Stepwise mutation of a nanobody facing UPF0235 protein COA94_00010 from a Rickettsiales bacterium

The chosen site on UPF0235 protein COA94_00010 posed a mixed chemical problem. Isoleucine, leucine, proline, methionine and tryptophan side chains offered greasy surface that a binder could cover, but lysines and glutamates lay among them, and these lose water at a cost unless a polar partner replaces it. A binder therefore had to bury apolar surface while placing a few polar groups precisely. The binder studied here was a nanobody, a single antibody domain that contacts its target mainly through three loops, CDR1 to CDR3. Both the structures and the binding effects in this document are inferred by computation, not observed in experiments.

Target sequence, which may be one domain of the full protein: MPKIALKVKAGARQNSINGIIEIDNKPYLKLSIKSSPEKGKANKMIIDFLAKEWGMRKSDLTIISGKTSQYKILHIKEP
Starting nanobody sequence: QVQLQESGGGLVQAGGSLRLSCAASGNTYYFLLMGWYRQAPGKEREFVAAIAGRGTTIYADSVKGRFTISRDNAKNTVYLQMNSLKPEDTAVYYCASLVDTYWGQGTQVTVSS

Residues were numbered sequentially along each chain as shown. In the starting model, CDR1 residues Tyr29, Leu32 and Leu33 lay over target residues Pro2, Leu29, Met56, Ile76 and Glu78, with a hydrogen bond from Tyr29 to Glu78. In CDR2, Arg54 and Thr56 met the target's Glu53, and Ile58 covered Ile17, Gly19 and Ile20. In CDR3, Leu98 and Val99 contacted apolar target residues, while Asp100 hydrogen-bonded to the backbone of target Lys3. Framework residues Tyr37 and Phe47 reached target Glu22 and Ile20. Each step below was compared with the best design so far, called the template.

Step 1 introduced the mutation Arg54 to Leu in CDR2. Arg54 had rested against Glu53 and Trp54 of the target. Predicted affinity was essentially unchanged, and the template stayed as it was. Leu54 covered the same two target residues and also touched Gly55. Contact with the tryptophan probably offset the loss of a positive charge beside the glutamate.

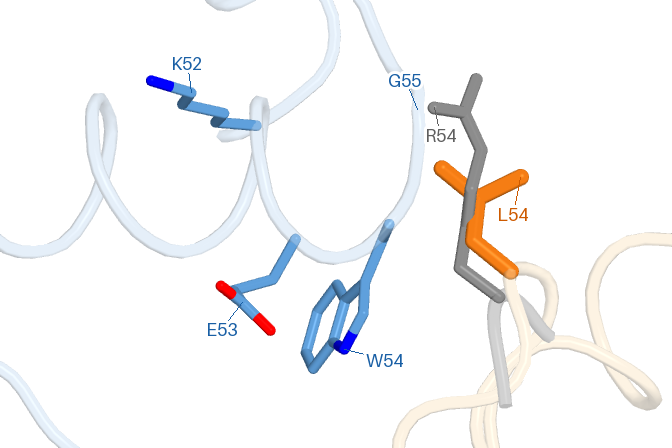
Close-up of the Arg54 to Leu mutation, with the old side chain in gray, the new one in orange and target residues Lys52, Glu53, Trp54 and Gly55 in blue. Each close-up shows one of several predicted models, with close polar atoms joined by dashes; the text counts only contacts that most of the models share.

Step 2 tested Leu98 to Gly in CDR3. Leu98 had covered Ile20 and Pro27 of the target. The mutation was strongly disfavored by the calculation and was not kept. The model no longer placed the nanobody on the target with confidence, so no new contacts could be assigned. The likely cause was the loss of an apolar side chain, since glycine has none to offer.

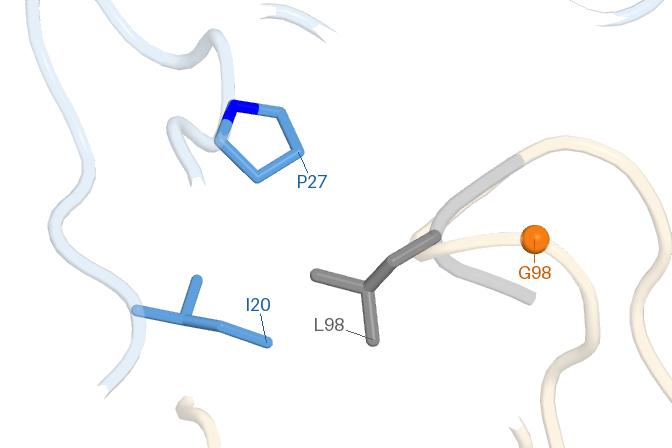
Close-up of the Leu98 to Gly mutation near target residues Ile20 and Pro27.

Step 3 changed Leu32 to Phe in CDR1, where the leucine had touched target Met56 and Ile76. Predicted affinity was lower, and the template was retained. Phe32 met the same two target residues, but the hydrogen bond from the nanobody's Tyr29 to target Glu78 was gone. The larger, flat ring may have been harder to accommodate than leucine.

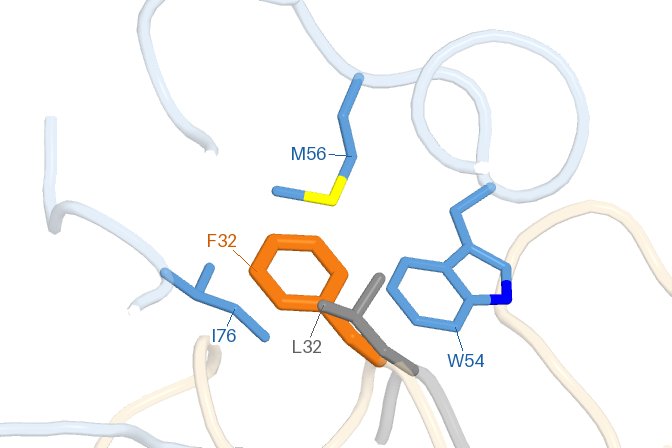
Close-up of the Leu32 to Phe mutation near target residues Trp54, Met56 and Ile76.

Step 4 combined two mutations, Leu33 to Phe in CDR1 and Val99 to Leu in CDR3. Leu33 had contacted target Leu29, and Val99 had covered Pro2, Ile4 and Ile76. The pair was inferior by the predicted score and was set aside. Phe33 moved onto target Ile4 and Trp54, while Leu99 made only slight contact with Pro2, Lys3 and Ile76. Hydrogen bonds from Tyr29 to Glu78 and from Tyr37 to Glu22 were also lost, as was the contact of Leu32 with Ile76. Added bulk at two neighboring places may have disturbed the fit, but the two effects could not be separated here.

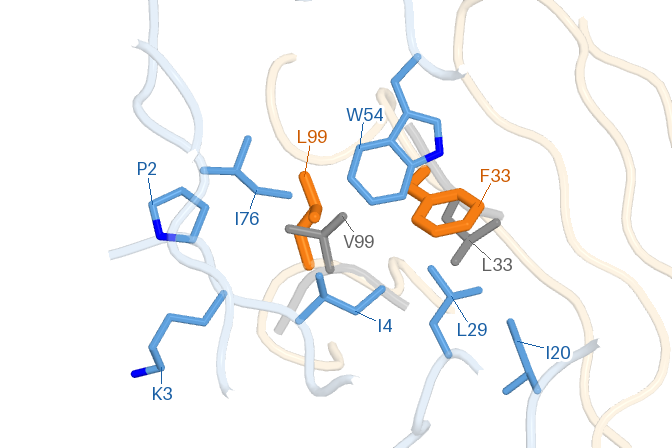
Close-up of the Val99 to Leu and Leu33 to Phe mutations, with target residues including Pro2, Ile4, Leu29, Trp54 and Ile76.

Step 5 returned to position 32 with Leu32 to Ile, again replacing a leucine that touched target Met56 and Ile76. This time predicted affinity was higher, and the design with Ile32 became the template. Ile32 kept both contacts and added one with target Trp54. Leucine and isoleucine are equally greasy, so the gain probably came from the shape of the side chain.

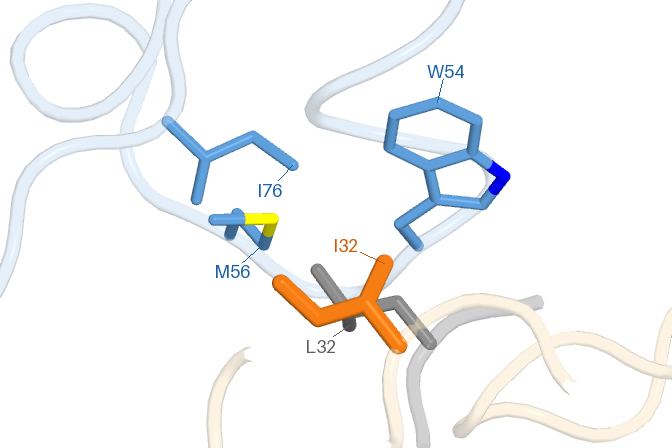
Close-up of the Leu32 to Ile mutation near target residues Trp54, Met56 and Ile76.

Step 6 replaced Arg54 with Lys. In the new template, Arg54 lay against target Trp54 and Gly55. The calculation showed no meaningful difference, so Arg54 remained. Lys54 touched the same two residues, as might be expected when one long, positively charged side chain replaces another.

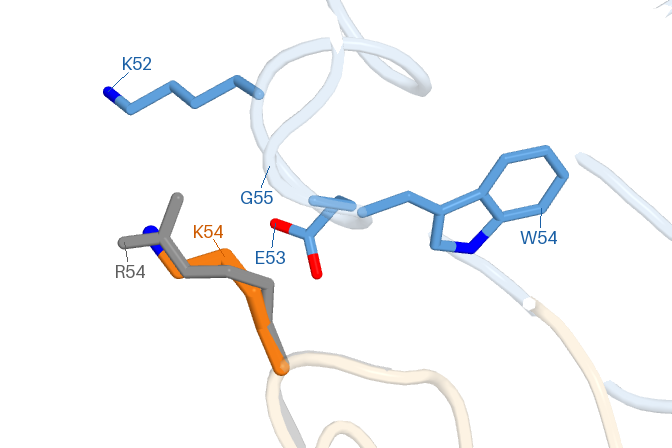
Close-up of the Arg54 to Lys mutation near target residues Lys52, Glu53, Trp54 and Gly55.

Step 7 enlarged Val99 to Ile in CDR3, at a position covering target Pro2, Ile4 and Ile76. By the predicted score the two designs were level, and Val99 was kept. Ile99 reached the same three residues, which suggests that the extra carbon was tolerated without adding useful contact.

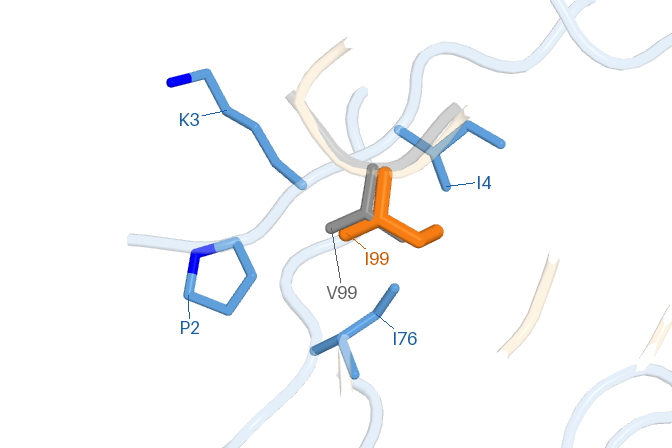
Close-up of the Val99 to Ile mutation near target residues Pro2, Lys3, Ile4 and Ile76.

Step 8 paired Arg54 to Lys with Leu98 to Asn. Arg54 had touched target Trp54 and Gly55, and Leu98 had covered target Ile20. A predicted loss followed, and neither mutation was carried forward. Lys54 kept the arginine's contacts, while Asn98 left Ile20 for Ile4. Tyr37 lost its hydrogen bond to Glu22, and Pro2 was now touched by Tyr30 instead of Tyr29 and Val99. Because lysine alone had been neutral in step 6, suspicion fell on the polar asparagine at an apolar contact, although it was not tested alone.

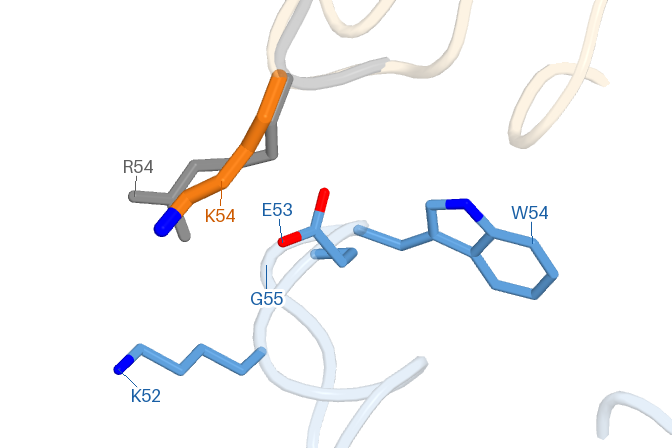
Close-up of the Arg54 to Lys mutation near target residues Lys52, Glu53, Trp54 and Gly55.

Step 9 joined Tyr29 to Arg with Leu98 to Met. Tyr29 had lain over target Pro2, Glu78 and Pro79, and Leu98 over Ile20. Predicted affinity was on a par with the template, which was left unchanged. Arg29 formed a salt bridge with target Asp60 and a hydrogen bond to the backbone of Lys77, while Met98 had only marginal contact with Lys3 and Ile4. New polar contacts may have offset weaker apolar ones, but the pair did not show each mutation's share.

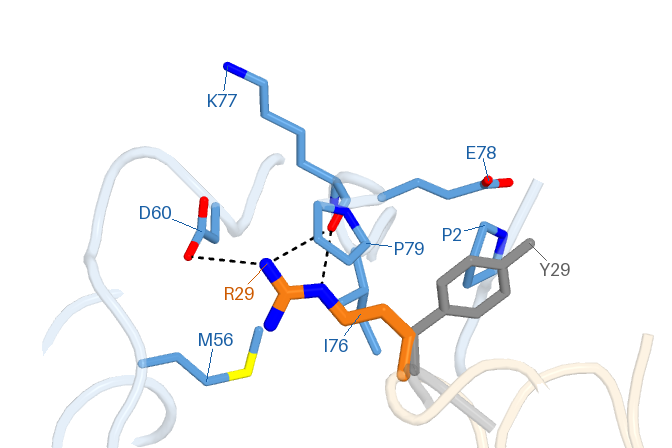
Close-up of the Tyr29 to Arg mutation, with target residues including Pro2, Asp60, Lys77, Glu78 and Pro79.

Step 10 changed Leu98, which covered target Ile20, to Phe. The calculation neither favored nor disfavored it, and Leu98 stayed. Phe98 touched Ile20 and also Pro27. An aromatic side chain evidently preserved the apolar character of this spot in the model, but the added contact brought no predicted gain.

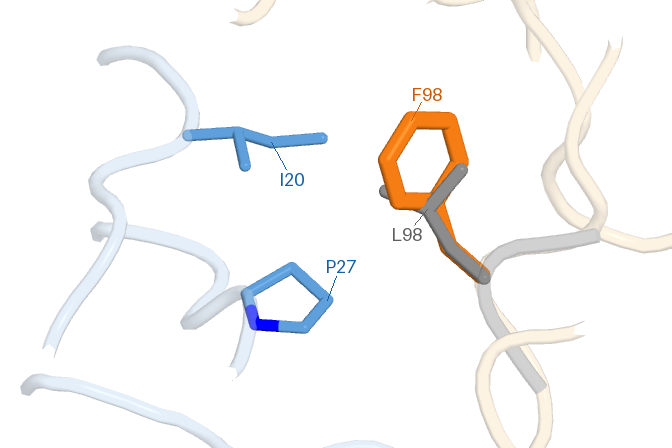
Close-up of the Leu98 to Phe mutation near target residues Ile20 and Pro27.

Step 11 replaced Tyr29, which contacted target Pro2, Glu78 and Pro79, with Asn. The predicted score barely distinguished the designs, and Tyr29 was retained. Asn29 touched Pro2 and Ile76 and hydrogen-bonded to the backbone of Lys77, while the neighboring Tyr30 gained contact with Pro2. The new polar contact plausibly made up for the lost aromatic surface.

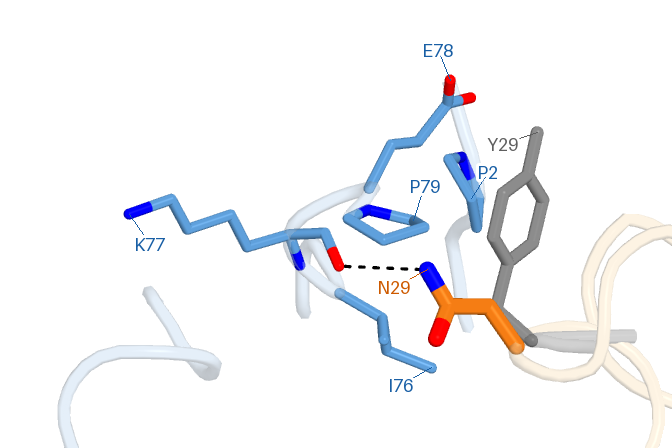
Close-up of the Tyr29 to Asn mutation, with target residues including Pro2, Ile76, Lys77 and Glu78.

Step 12 placed Leu at the same position, again in exchange for Tyr29 and its contacts with Pro2, Glu78 and Pro79. Predicted affinity again held steady, and the template did not change. Leu29 touched Pro2, Ile76 and Glu78, and Tyr30 again reached Pro2. Apolar contact with Ile76 may have balanced the loss of the tyrosine ring.

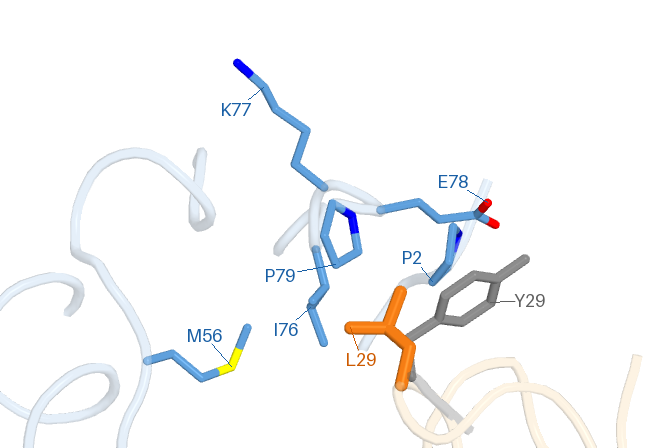
Close-up of the Tyr29 to Leu mutation, with target residues including Pro2, Ile76, Glu78 and Pro79.

Step 13 mutated Ile32 to Asp. Ile32 had lain among target Trp54, Met56 and Ile76. The change was heavily disfavored by the calculation and was rejected. The model gave no trustworthy placement of the nanobody, and so no contacts to compare. A negative charge facing three largely apolar side chains is the probable reason.

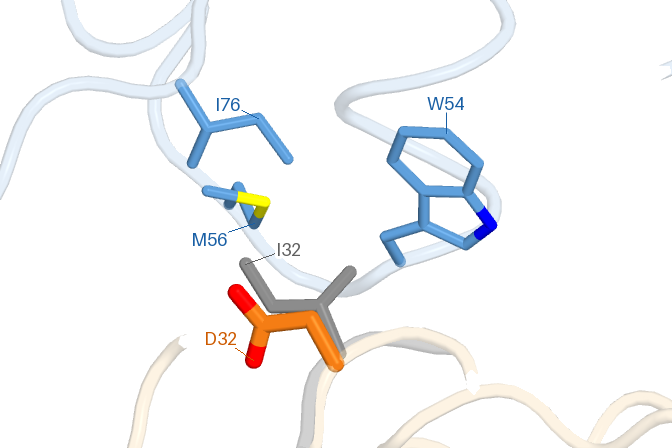
Close-up of the Ile32 to Asp mutation near target residues Trp54, Met56 and Ile76.

Step 14 tested Leu33 to Phe by itself; Leu33 still contacted target Leu29. The mutant was inferior by the predicted score, and Leu33 was kept. Phe33 held on to Leu29 and added Ile4, while Ala52 of the nanobody gained contact with Trp54. The contacts listed do not explain the loss, though the bulk of phenylalanine may have strained the fit. The result also showed that Phe33 was unfavorable without the Val99 mutation that accompanied it in step 4.

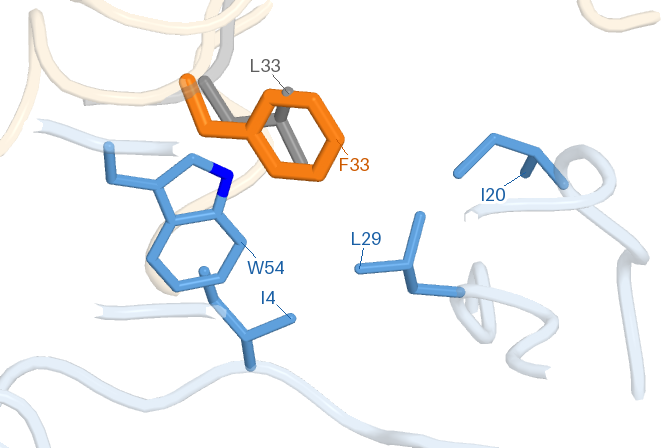
Close-up of the Leu33 to Phe mutation near target residues Ile4, Ile20, Leu29 and Trp54.

Step 15 made two large substitutions, Ile32 to Trp and Val99 to Tyr. Ile32 had touched target Trp54, Met56 and Ile76, and Val99 had touched Pro2, Ile4 and Ile76. Predicted affinity was much lower, and both were discarded. The nanobody could not be placed reliably, so its contacts were unknown. Two big aromatic rings meeting the same region probably crowded it, but the fault could not be assigned to either one.

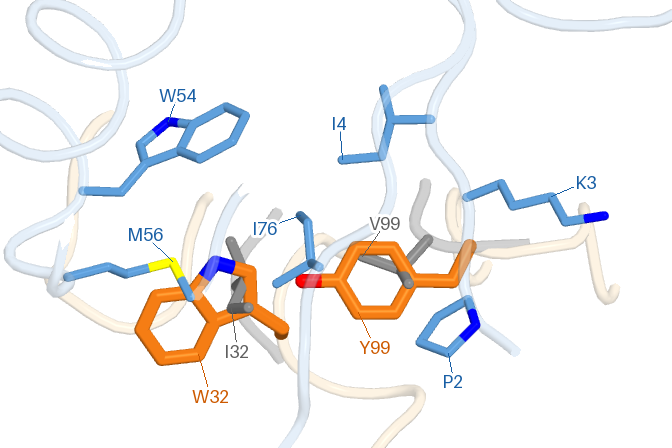
Close-up of the Val99 to Tyr and Ile32 to Trp mutations, with target residues including Pro2, Ile4, Trp54, Met56 and Ile76.

Step 16 combined Leu98 to Ile with Asp100 to Tyr in CDR3. Leu98 had covered target Ile20. Asp100 had touched Pro2 and hydrogen-bonded to the backbone of Lys3 through both its own backbone and its side chain. The calculation disfavored the pair, and the template stood. Ile98 met Ile20 and Pro27, but Tyr100 touched only Pro2 and Glu78, without the hydrogen bonds to Lys3. Their loss is a plausible cause, although neither mutation was isolated.

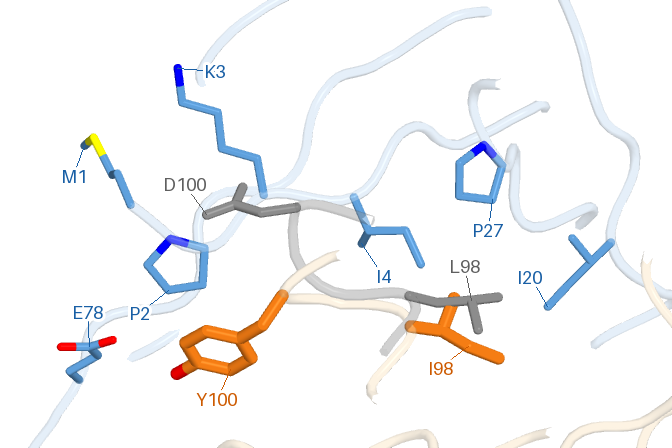
Close-up of the Asp100 to Tyr and Leu98 to Ile mutations, with target residues including Pro2, Lys3, Ile20, Pro27 and Glu78.

Step 17 paired Tyr29 to Ile with Arg54 to Leu. Tyr29 had contacted target Pro2, Glu78 and Pro79, and Arg54 had contacted Trp54 and Gly55. The double mutant was superior by the predicted score, and both changes entered the template. Ile29 touched Pro2, Ile76 and Glu78, Tyr30 gained Pro2, and Leu54 kept the arginine's contacts. More apolar surface facing Ile76 and Trp54 may have helped. Leu54 had been neutral alone in the starting design, but Ile29 was never tested alone, so the gain belongs to the pair.

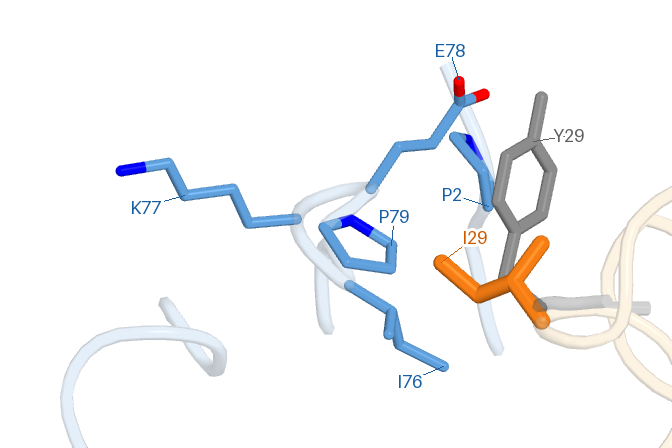
Close-up of the Tyr29 to Ile mutation, with target residues including Pro2, Ile76, Glu78 and Pro79.

Step 18 mutated Gly53 to Ser in CDR2. Gly53 had made no lasting contact with the target. The calculation favored the change, and Ser53 joined the template. Its side chain formed a hydrogen bond to the backbone of target Trp54, and the neighboring Leu54 gained contact with Glu53. A small polar group that found a partner at the edge of the interface probably accounts for the predicted gain.

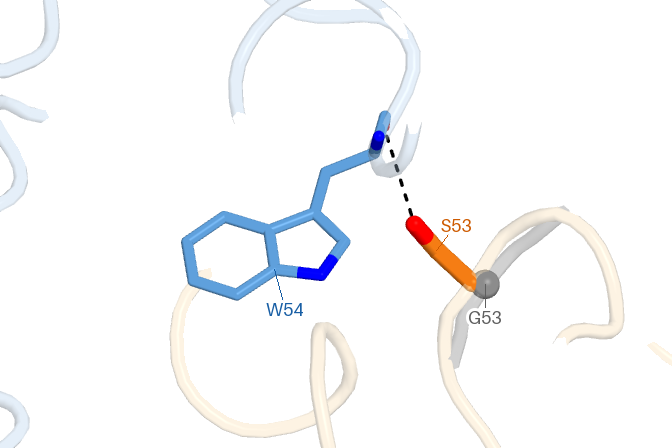
Close-up of the Gly53 to Ser mutation near target residue Trp54.

Step 19 combined Ile32 to Lys with Ala52 to Trp. Ile32 had touched target Trp54, Met56 and Ile76, while Ala52 had only grazed Trp54. A large predicted loss resulted, and the template was unchanged. Trp52 covered Ile17, Leu29 and Trp54, but Lys32 kept only Met56. Contacts of Ile29 with Glu78, Tyr30 with Pro2 and Leu54 with Glu53 also disappeared. A charged lysine in an apolar setting is a likely contributor, though the bulky Trp52 could not be cleared.

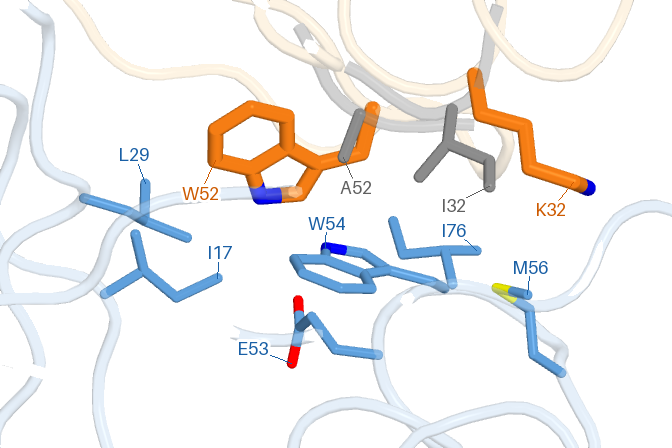
Close-up of the Ile32 to Lys and Ala52 to Trp mutations, with target residues including Ile17, Leu29, Trp54, Met56 and Ile76.

The best design was therefore the template from step 18, which carried Tyr29 to Ile, Leu32 to Ile, Gly53 to Ser and Arg54 to Leu. Its predicted affinity was far higher than that of the starting nanobody, and its interface was modelled with confidence.

Final nanobody sequence: QVQLQESGGGLVQAGGSLRLSCAASGNTIYFILMGWYRQAPGKEREFVAAIASLGTTIYADSVKGRFTISRDNAKNTVYLQMNSLKPEDTAVYYCASLVDTYWGQGTQVTVSS

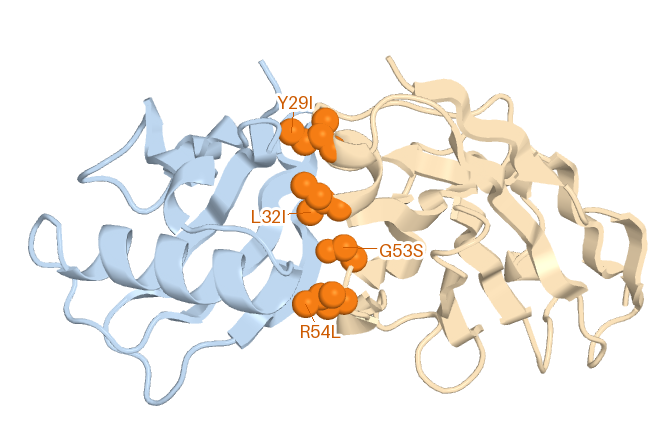
The whole final complex, with the target in pale blue, the nanobody in pale orange and the side chains that differ from the start shown as orange spheres.

Taken together, the predictions favor a binder that fills the apolar parts of this site with side chains of moderate size. Position 32, facing target Trp54, Met56 and Ile76, was the most informative: isoleucine was preferred to leucine, phenylalanine was worse, and aspartate was far worse. Tryptophan and lysine there also accompanied large predicted losses, each alongside a second mutation. Position 33, over target Leu29, favored leucine over phenylalanine. Position 98, near Ile20 and Pro27, called for an apolar side chain; leucine and phenylalanine scored alike, glycine was very poor, and asparagine was suspect. At position 99, valine and isoleucine served equally well against Pro2, Ile4 and Ile76, while larger or differently shaped residues were tried only in combinations that lost.

The edges were more forgiving. Position 29 accepted tyrosine, asparagine or leucine with little predicted difference, and isoleucine was part of a favorable pair. Position 54 accepted arginine, lysine or leucine beside Trp54. Polar groups were best supported where they had a definite partner: Ser53 with the backbone of Trp54 and, more tentatively, Asp100 with the backbone of Lys3. The predictions thus advise against placing charge at position 32, removing the side chain at position 98, or adding aromatic bulk at positions 32 and 33.